Subunit F of the A-type ATP synthase from Methanopyri posed a mixed chemical problem. A binder had to cover hydrophobic side chains spread over helices and strands, while also accommodating exposed backbone groups and a loop rich in proline and glycine.

Target sequence: MYKIAAIVDGRVAAGFRLAGVRAFEADRVDPEEKLKELASDPEIGVIVLDEEVMEKVKDVVEEIQREKLAEGKATPIFVSVPGPEGPKEELEIDEIVRRAIGVKIDLEKVER

Starting binder sequence: LSLKELKGLKKYNKYIIKKYSKMLRLVDKKGLKNSPPGKLLIFKAKIMIKLAKKMDDKVQDLIDEKEDDHDDDDDDDDDDD

The predicted pose of the binder on its target:
Amino acid sequence: MYKIAAIVDGRVAAGFRLAGVRAFEADRVDPEEKLKELASDPEIGVIVLDEEVMEKVKDVVEEIQREKLAEGKATPIFVSVPGPEGPKEELEIDEIVRRAIGVKIDLEKVER
Amino acid sequence: LSLKELKGLKKYNKYIIKKYSKMLRLVDKKGLKNSPPGKLLIFKAKIMIKLAKKMDDKVQDLIDEKEDDHDDDDDDDDDDD
């Protein structure tokens, strides 16, 4: 059993709260301190970060990932979402898949 | 939450569903469903799609409630006091 927390723009935080997510507004907290607090909570399995927050806390995310691996933990799992104005890096999904598999996705987009 | 903000959240939910549905299709098309990185991507996508659908349901309920209040048609006219 796991809970989901989010550190996101205030304009979308209300939506996450409606869905039962512990959502924190990125301009009302210190995102690095809040992230460390959430990552230490054993009940939180997924942490949602929007693209802007992710840029601000990327070093902390990497540190948590290293600690998680060293301790043999599977959580927390980090998920990125677009900001309130929509996706800024539309190729982000393709890049994540490409890094995971080492295959050029662009060739398949041409076949569509 | 205003009606404008609620409708904005519905558009936002569509972005999330679109992003993670595309991720599921790419993992399946690339034959990665059984690999560890593919399984992680599937887990993330399914969680986010479920969450966005739940958010959309709640947002739609609030939109419907505000539009019913605007009509003022069957709201609390039972004077049981």

The binder was an 81-residue miniprotein that met the target with two helices. All structures and binding effects were computed, and none was tested experimentally. Each variant was made from, and compared with, the best design so far, called the parent.

## Variant 1

K22E, L41F and M55L were combined. Binder Lys22, in helix 1, had no steady contact; in helix 2, Leu41 touched target Ile96 and Val97, and Met55 touched target Gly15 and Phe16. Predicted affinity fell sharply. The binder could not be placed reliably, so contacts offered no explanation.

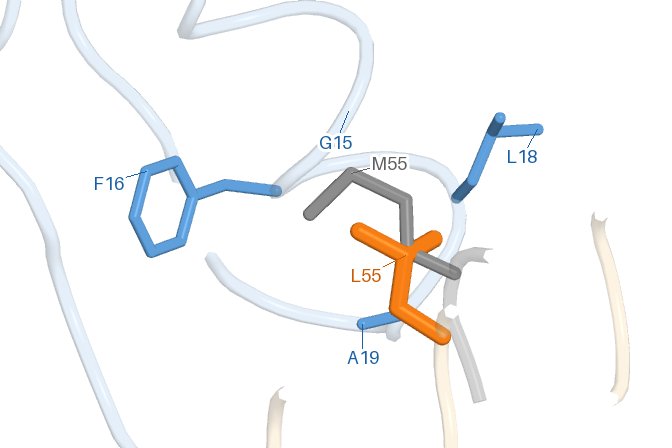
M55L near target Gly15 and Phe16, with the old side chain gray, the new one orange and target residues blue. Only one of the repeated predictions is pictured each time, with dashes for its possible hydrogen bonds; some don't hold up in repeat predictions, and the text doesn't count them.

## Variant 2

K22R and L41E accompanied I47L, whose helix 2 isoleucine lay against target Tyr2. Under these replacements, modelled affinity rose, and the variant became the parent. Arg22 formed a salt bridge with target Glu90, Glu41 still touched target Ile96, and Leu47 reached target Ile4 and Val46. Charge pairing and a better fit against the strands may both have contributed.

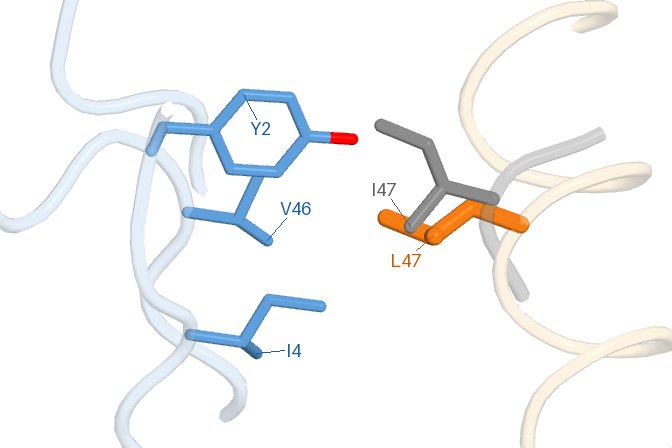
I47L beside target Tyr2, Ile4 and Val46.

## Variant 3

L3T replaced a helix 1 leucine with no lasting target contact. Following it, the complex was predicted to be about equally stable. Threonine likewise found no partner, and the parent was kept.

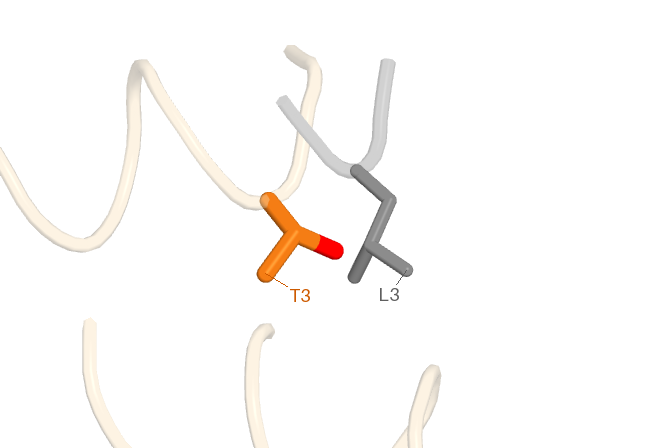
L3T, with no target residue near enough to draw.

## Variant 4

I16L, L40Y and E41V were combined. Binder Ile16 grazed target Phe16 and Pro82, while Leu40 and Glu41 touched target Ile77 and Ile96, respectively. Predicted affinity went down. Leu16 met target Val81 and Pro82, Tyr40 stayed on Ile77, and Val41 shifted to target Ala100. Binder Tyr15 and Lys19 lost contacts with the target loop, which may have outweighed the new packing.

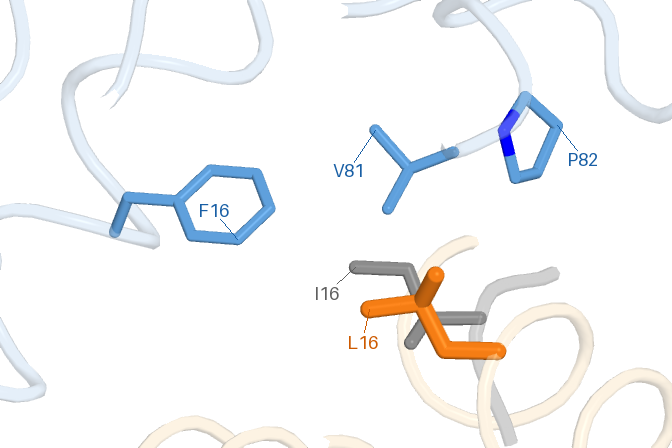
I16L beside target Phe16, Val81 and Pro82.

## Variant 5

M23V and L51E changed a helix 1 methionine touching target Ile96 and a helix 2 leucine touching target Ile4 and Val21. Under this pair, computed affinity declined. Val23 scarcely reached Ile96, and the new glutamate lost Val21. Shorter reach and a charge among hydrophobic groups were both plausible costs.

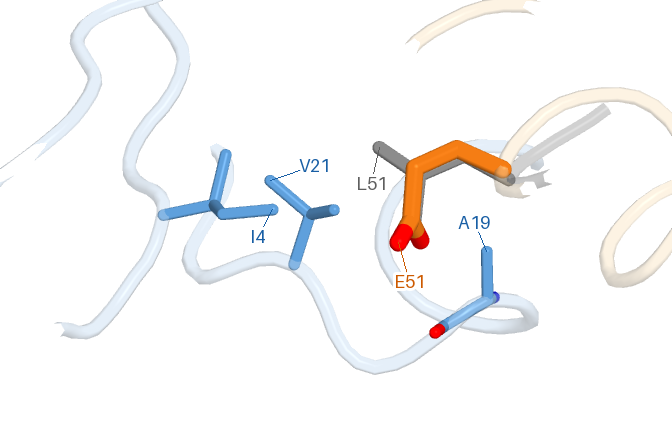
L51E near target Ile4, Ala19 and Val21.

## Variant 6

E41Y and M55L altered the binder's contacts with target Ile96 and with target Gly15 and Phe16, respectively. The modelled complex became much less stable. Tyr41 hydrogen-bonded to the Ile96 backbone, but Leu55 traded Phe16 for target Leu18. Branched leucine may have fitted less well than flexible methionine, although its effect was not isolated.

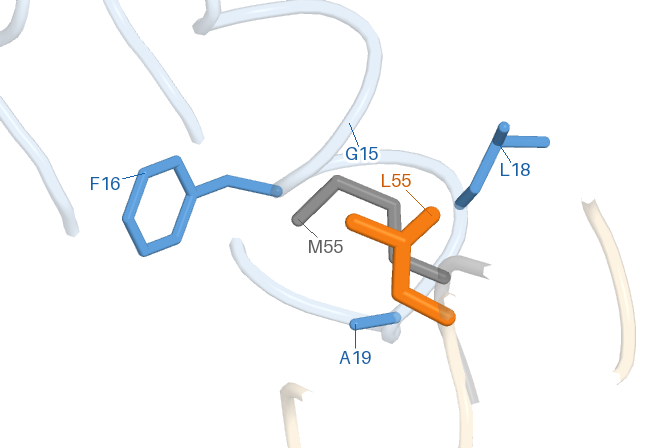
M55L beside target Gly15, Phe16 and Leu18.

## Variant 7

E41Q, F43W and L62E changed helix 2 residues touching target Ile96, Ile77 and Leu18, respectively. Predicted affinity stayed about the same, and the parent stood. Gln41 moved to target Ala100, and Trp43 added target Tyr2 and Val46. However, binder Leu40 lost Ile77 and Glu62 only brushed Leu18, so gains and losses may have cancelled.

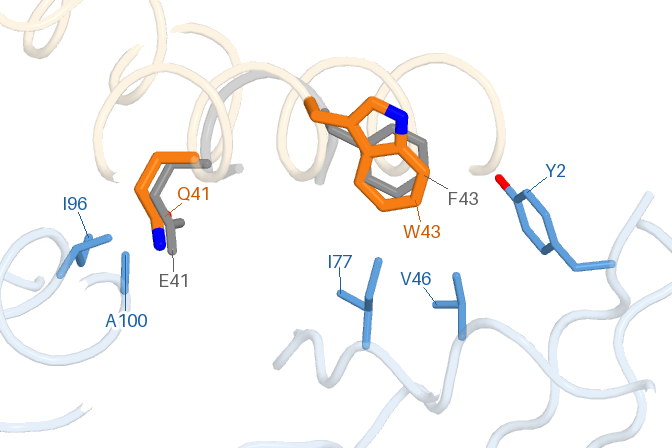
F43W and E41Q with target Tyr2, Val46, Ile77, Ile96 and Ala100.

## Variant 8

Y12H and K14R both lay in helix 1. Tyr12 touched target Val12, Phe16 and Pro82 through Pro84, hydrogen-bonding to the Pro82 backbone; Lys14 had no steady partner. Under these replacements, predicted affinity increased, and both were carried forward. His12 kept Val12, Phe16 and the hydrogen bond, while Arg14 remained unengaged. The smaller ring may have let the helix settle, since binder Leu9, Ile16 and Lys19 gained contacts with target Ala14, Val81 and Ser80.

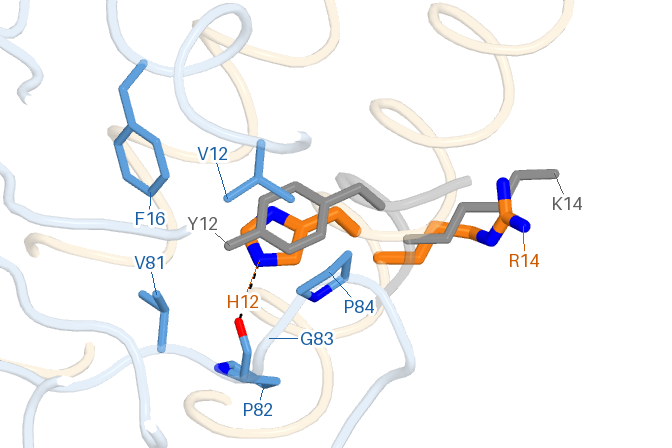
Y12H and K14R with target Val12, Phe16 and Pro82.

## Variant 9

L3K, Y15R and E41L were combined. Binder Leu3 was unengaged, Tyr15 lay along target Pro82 and Glu85 through Pro87, and Glu41 touched target Ile96 and now paired with target Arg99. The modelled complex was about as stable, and the parent remained. Lys3 found no partner, Arg15 kept only target Gly86, and Leu41 moved to target Ala100. A new contact between binder His12 and target Val81 may have partly compensated.

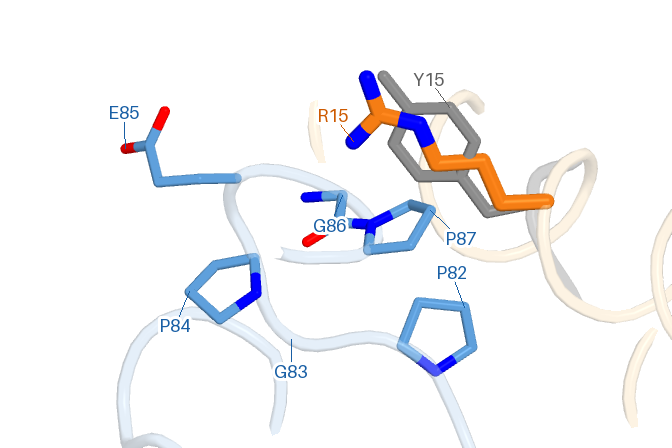
Y15R along the target loop from Pro82 to Pro87.

## Variant 10

K44E reversed a charge in helix 2. Lys44 lay across target Ile77 and Val79 and hydrogen-bonded to the target Phe78 backbone, close to the like charge of target Arg99. Predicted affinity dropped. Glu44 kept the packing but lost the bond, suggesting that lysine's ability to donate a hydrogen bond mattered more than any repulsion.

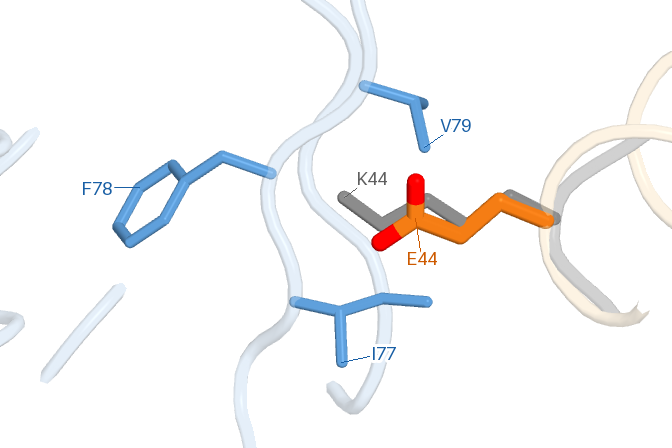
K44E near target Ile77, Phe78 and Val79, with the old binder laid onto the new pose.

## Variant 11

E41Y joined K44E, replacing the binder's partners for target Arg99 and the target Phe78 backbone. Under this pair, expected affinity went down. Tyr41 rested against Arg99 without a salt bridge, and Glu44 again lacked the backbone bond, a likely part of the cost.

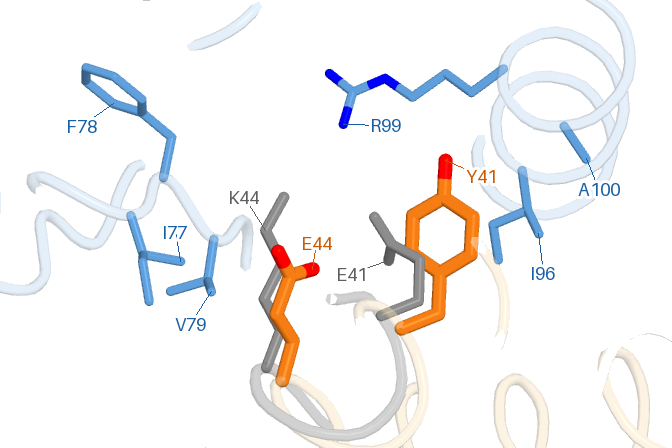
K44E and E41Y with target Phe78, Ile96 and Arg99.

## Variant 12

Y15M and Y20N replaced helix 1 tyrosines that covered the target loop and bonded to the target Ser80 backbone, respectively. Predicted stability was little changed, and neither was retained. Met15 touched target Pro82 and Gly86, whereas Asn20 made no steady contact. The contacts did not explain this tolerance.

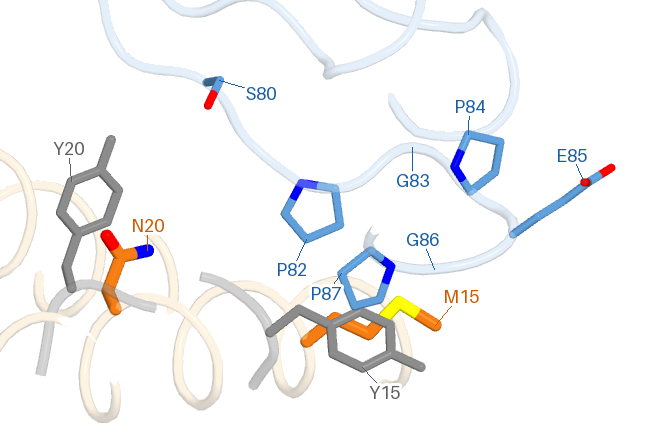
Y15M and Y20N near target Ser80, Pro82 and Gly86.

## Variant 13

K19Q, E41Y and L51A were combined. Binder Lys19 bonded to target Ser80, Glu41 paired with target Arg99, and Leu51 touched target Phe16 and Val21. Predicted affinity fell steeply. Gln19 and Ala51 made only glancing contacts, Tyr41 moved to target Val103, and binder Lys54 lost its bond to the target Ala19 backbone. Both helices probably lost anchorage.

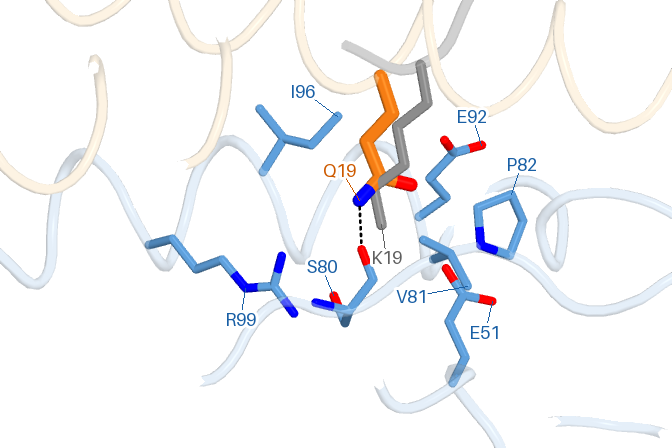
K19Q near target Glu51, Ser80, Pro82 and Glu92.

## Variant 14

Y15W enlarged the binder ring lying on target Pro82, Glu85, Gly86 and Pro87. Under this replacement, computed affinity went up, giving a new parent. Trp15 kept the same partners, while binder His12 gained target Val81 and Lys19 formed a salt bridge with target Glu92. The broader ring probably covered the proline and glycine surface more fully.

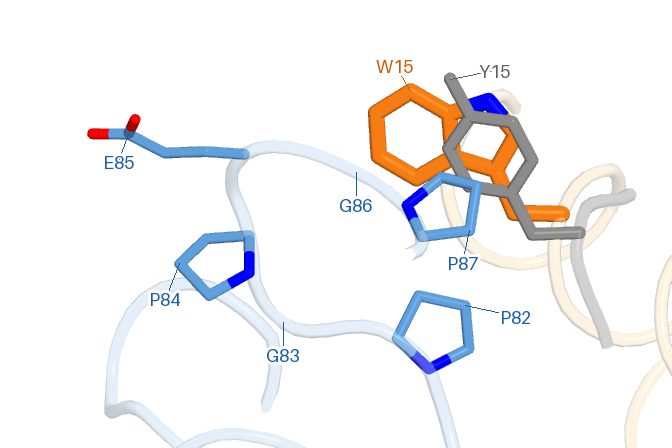
Y15W beside target Pro82, Glu85, Gly86 and Pro87.

## Variant 15

W15L put an aliphatic side chain in place of that loop-covering ring. Following it, the modelled complex was less stable. Leu15 only skimmed target Pro82 and Gly83, and apparently could not span the loop, a loss that a regained salt bridge from binder Arg22 to target Glu90 did not offset.

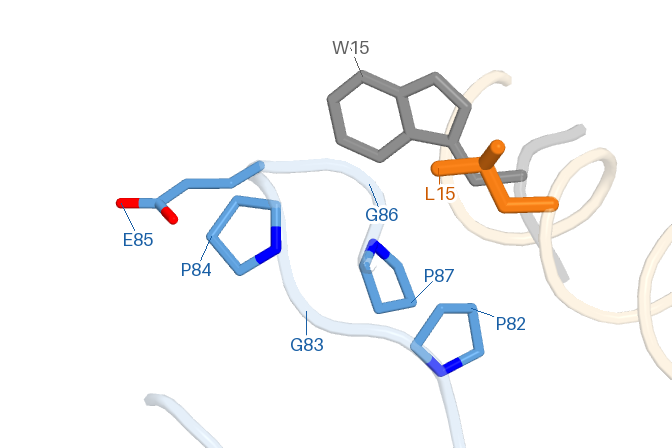
W15L along the target loop from Pro82 to Pro87.

## Variant 16

K58E reversed the charge of a helix 2 residue touching target Leu18. Predicted affinity was essentially unchanged, so the parent was kept. Glu58 preserved the contact, which probably depended on the side chain's carbon atoms.

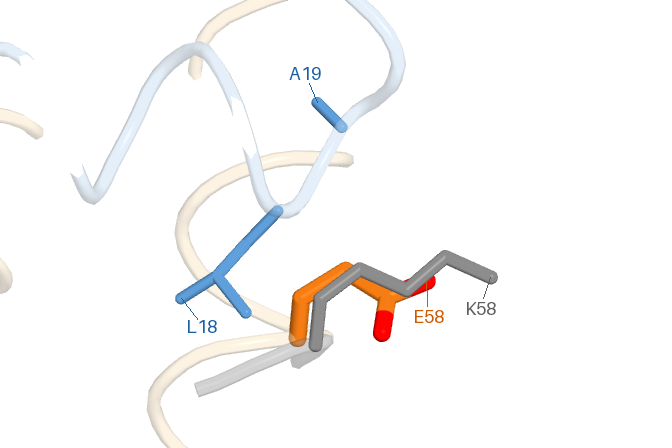
K58E beside target Leu18 and Ala19.

## Variant 17

L9F, L26K and L32A were combined. In helix 1, Leu9 touched target Val12, Ala14 and Gly15, and Leu26 grazed target Ile93; the binder's loop residue Leu32 grazed target Val97 and Ala100. Under these replacements, modelled affinity decreased. Phe9 and Lys26 kept their neighbours, while Ala32 lost contact. Binder Lys19 and Met23 parted from target Glu92 and Ile96, suggesting that helix 1 had shifted.

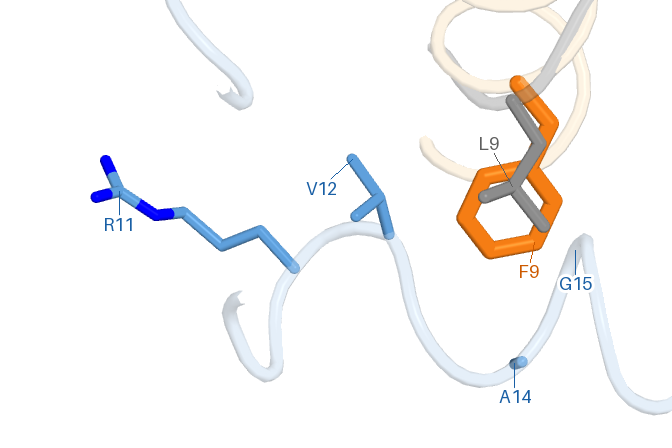
L9F near target Val12, Ala14 and Gly15, with the old binder laid onto the new pose.

## Variant 18

L26P and M55E changed the leucine near target Ile93 and the methionine covering target Gly15, Phe16 and Ala19. The complex was predicted to be far less stable. Pro26 had no steady contact, and Glu55 retained only Gly15. Proline may have distorted helix 1, and burying a carboxylate was probably costly too.

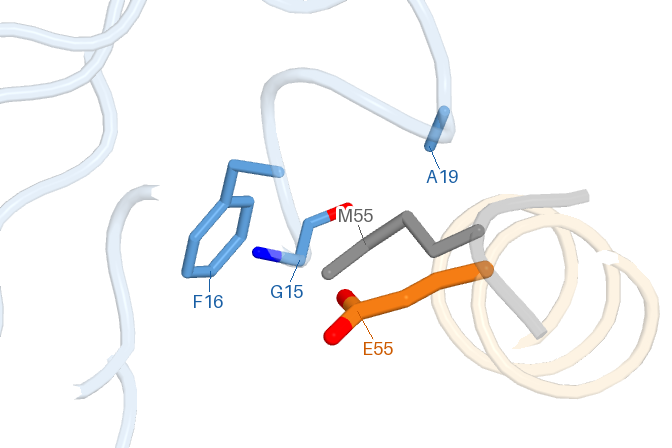
M55E beside target Gly15, Phe16 and Ala19.

## Variant 19

L9F and L47Y replaced binder leucines lying on target Val12, Ala14 and Gly15 and on target Val46, respectively. Predicted affinity went down. Phe9 kept its partners and Tyr47 added target Ile4, but binder Leu51 and Met55 lost target Phe16 and Gly15, respectively. The added bulk may have lifted helix 2.

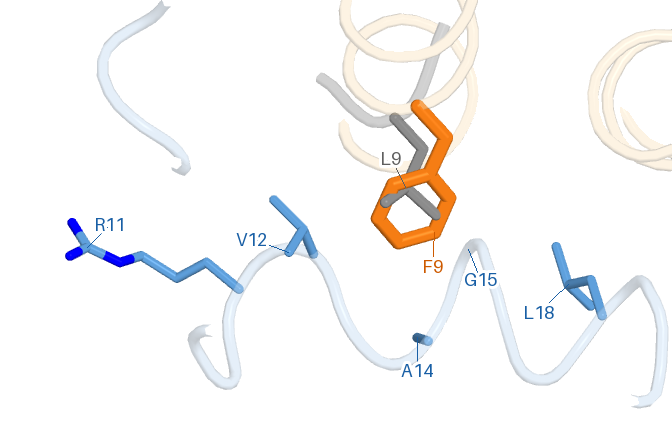
L9F beside target Val12, Ala14, Gly15 and Leu18.

## The resulting design

Variant 14 was the best overall, with predicted binding far better than the start. It carried Y12H, K14R, Y15W, K22R, L41E and I47L.

Final binder sequence: LSLKELKGLKKHNRWIIKKYSRMLRLVDKKGLKNSPPGKLEIFKAKLMIKLAKKMDDKVQDLIDEKEDDHDDDDDDDDDDD

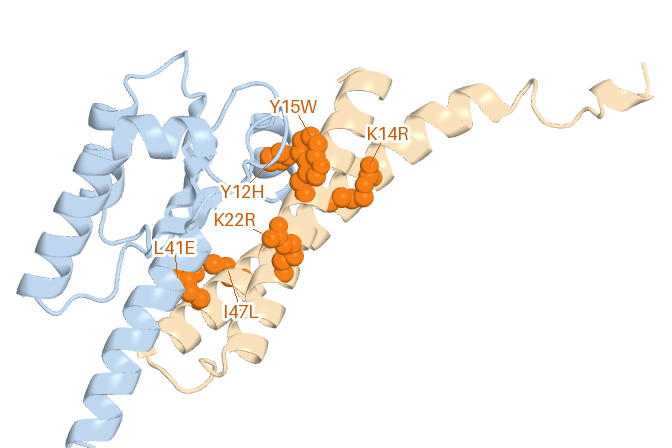
The whole final complex, with the target pale blue, the binder pale orange and side chains that differ from the start as orange spheres.

On binder helix 1, the predictions favored tryptophan at position 15 over the target loop, histidine at 12 by the target Pro82 backbone, and lysine at 19 among target Ser80, Glu51 and Glu92. On helix 2, they favored lysine at 44 for the target Phe78 backbone, with leucines at 47 and 51 and methionine at 55 covering the hydrophobic surface. Among these, only positions 15 and 44 were tested alone, so the others were less certain.

Binder positions 3 and 58 tolerated change, and position 41 showed no clear need for a charge. The predictions argued against leucine at 15 and glutamate at 44. On evidence from combined replacements, they also favored avoiding aromatic bulk at 9, 41 and 47, small or acidic residues at 51, leucine or glutamate at 55, and proline within helix 1.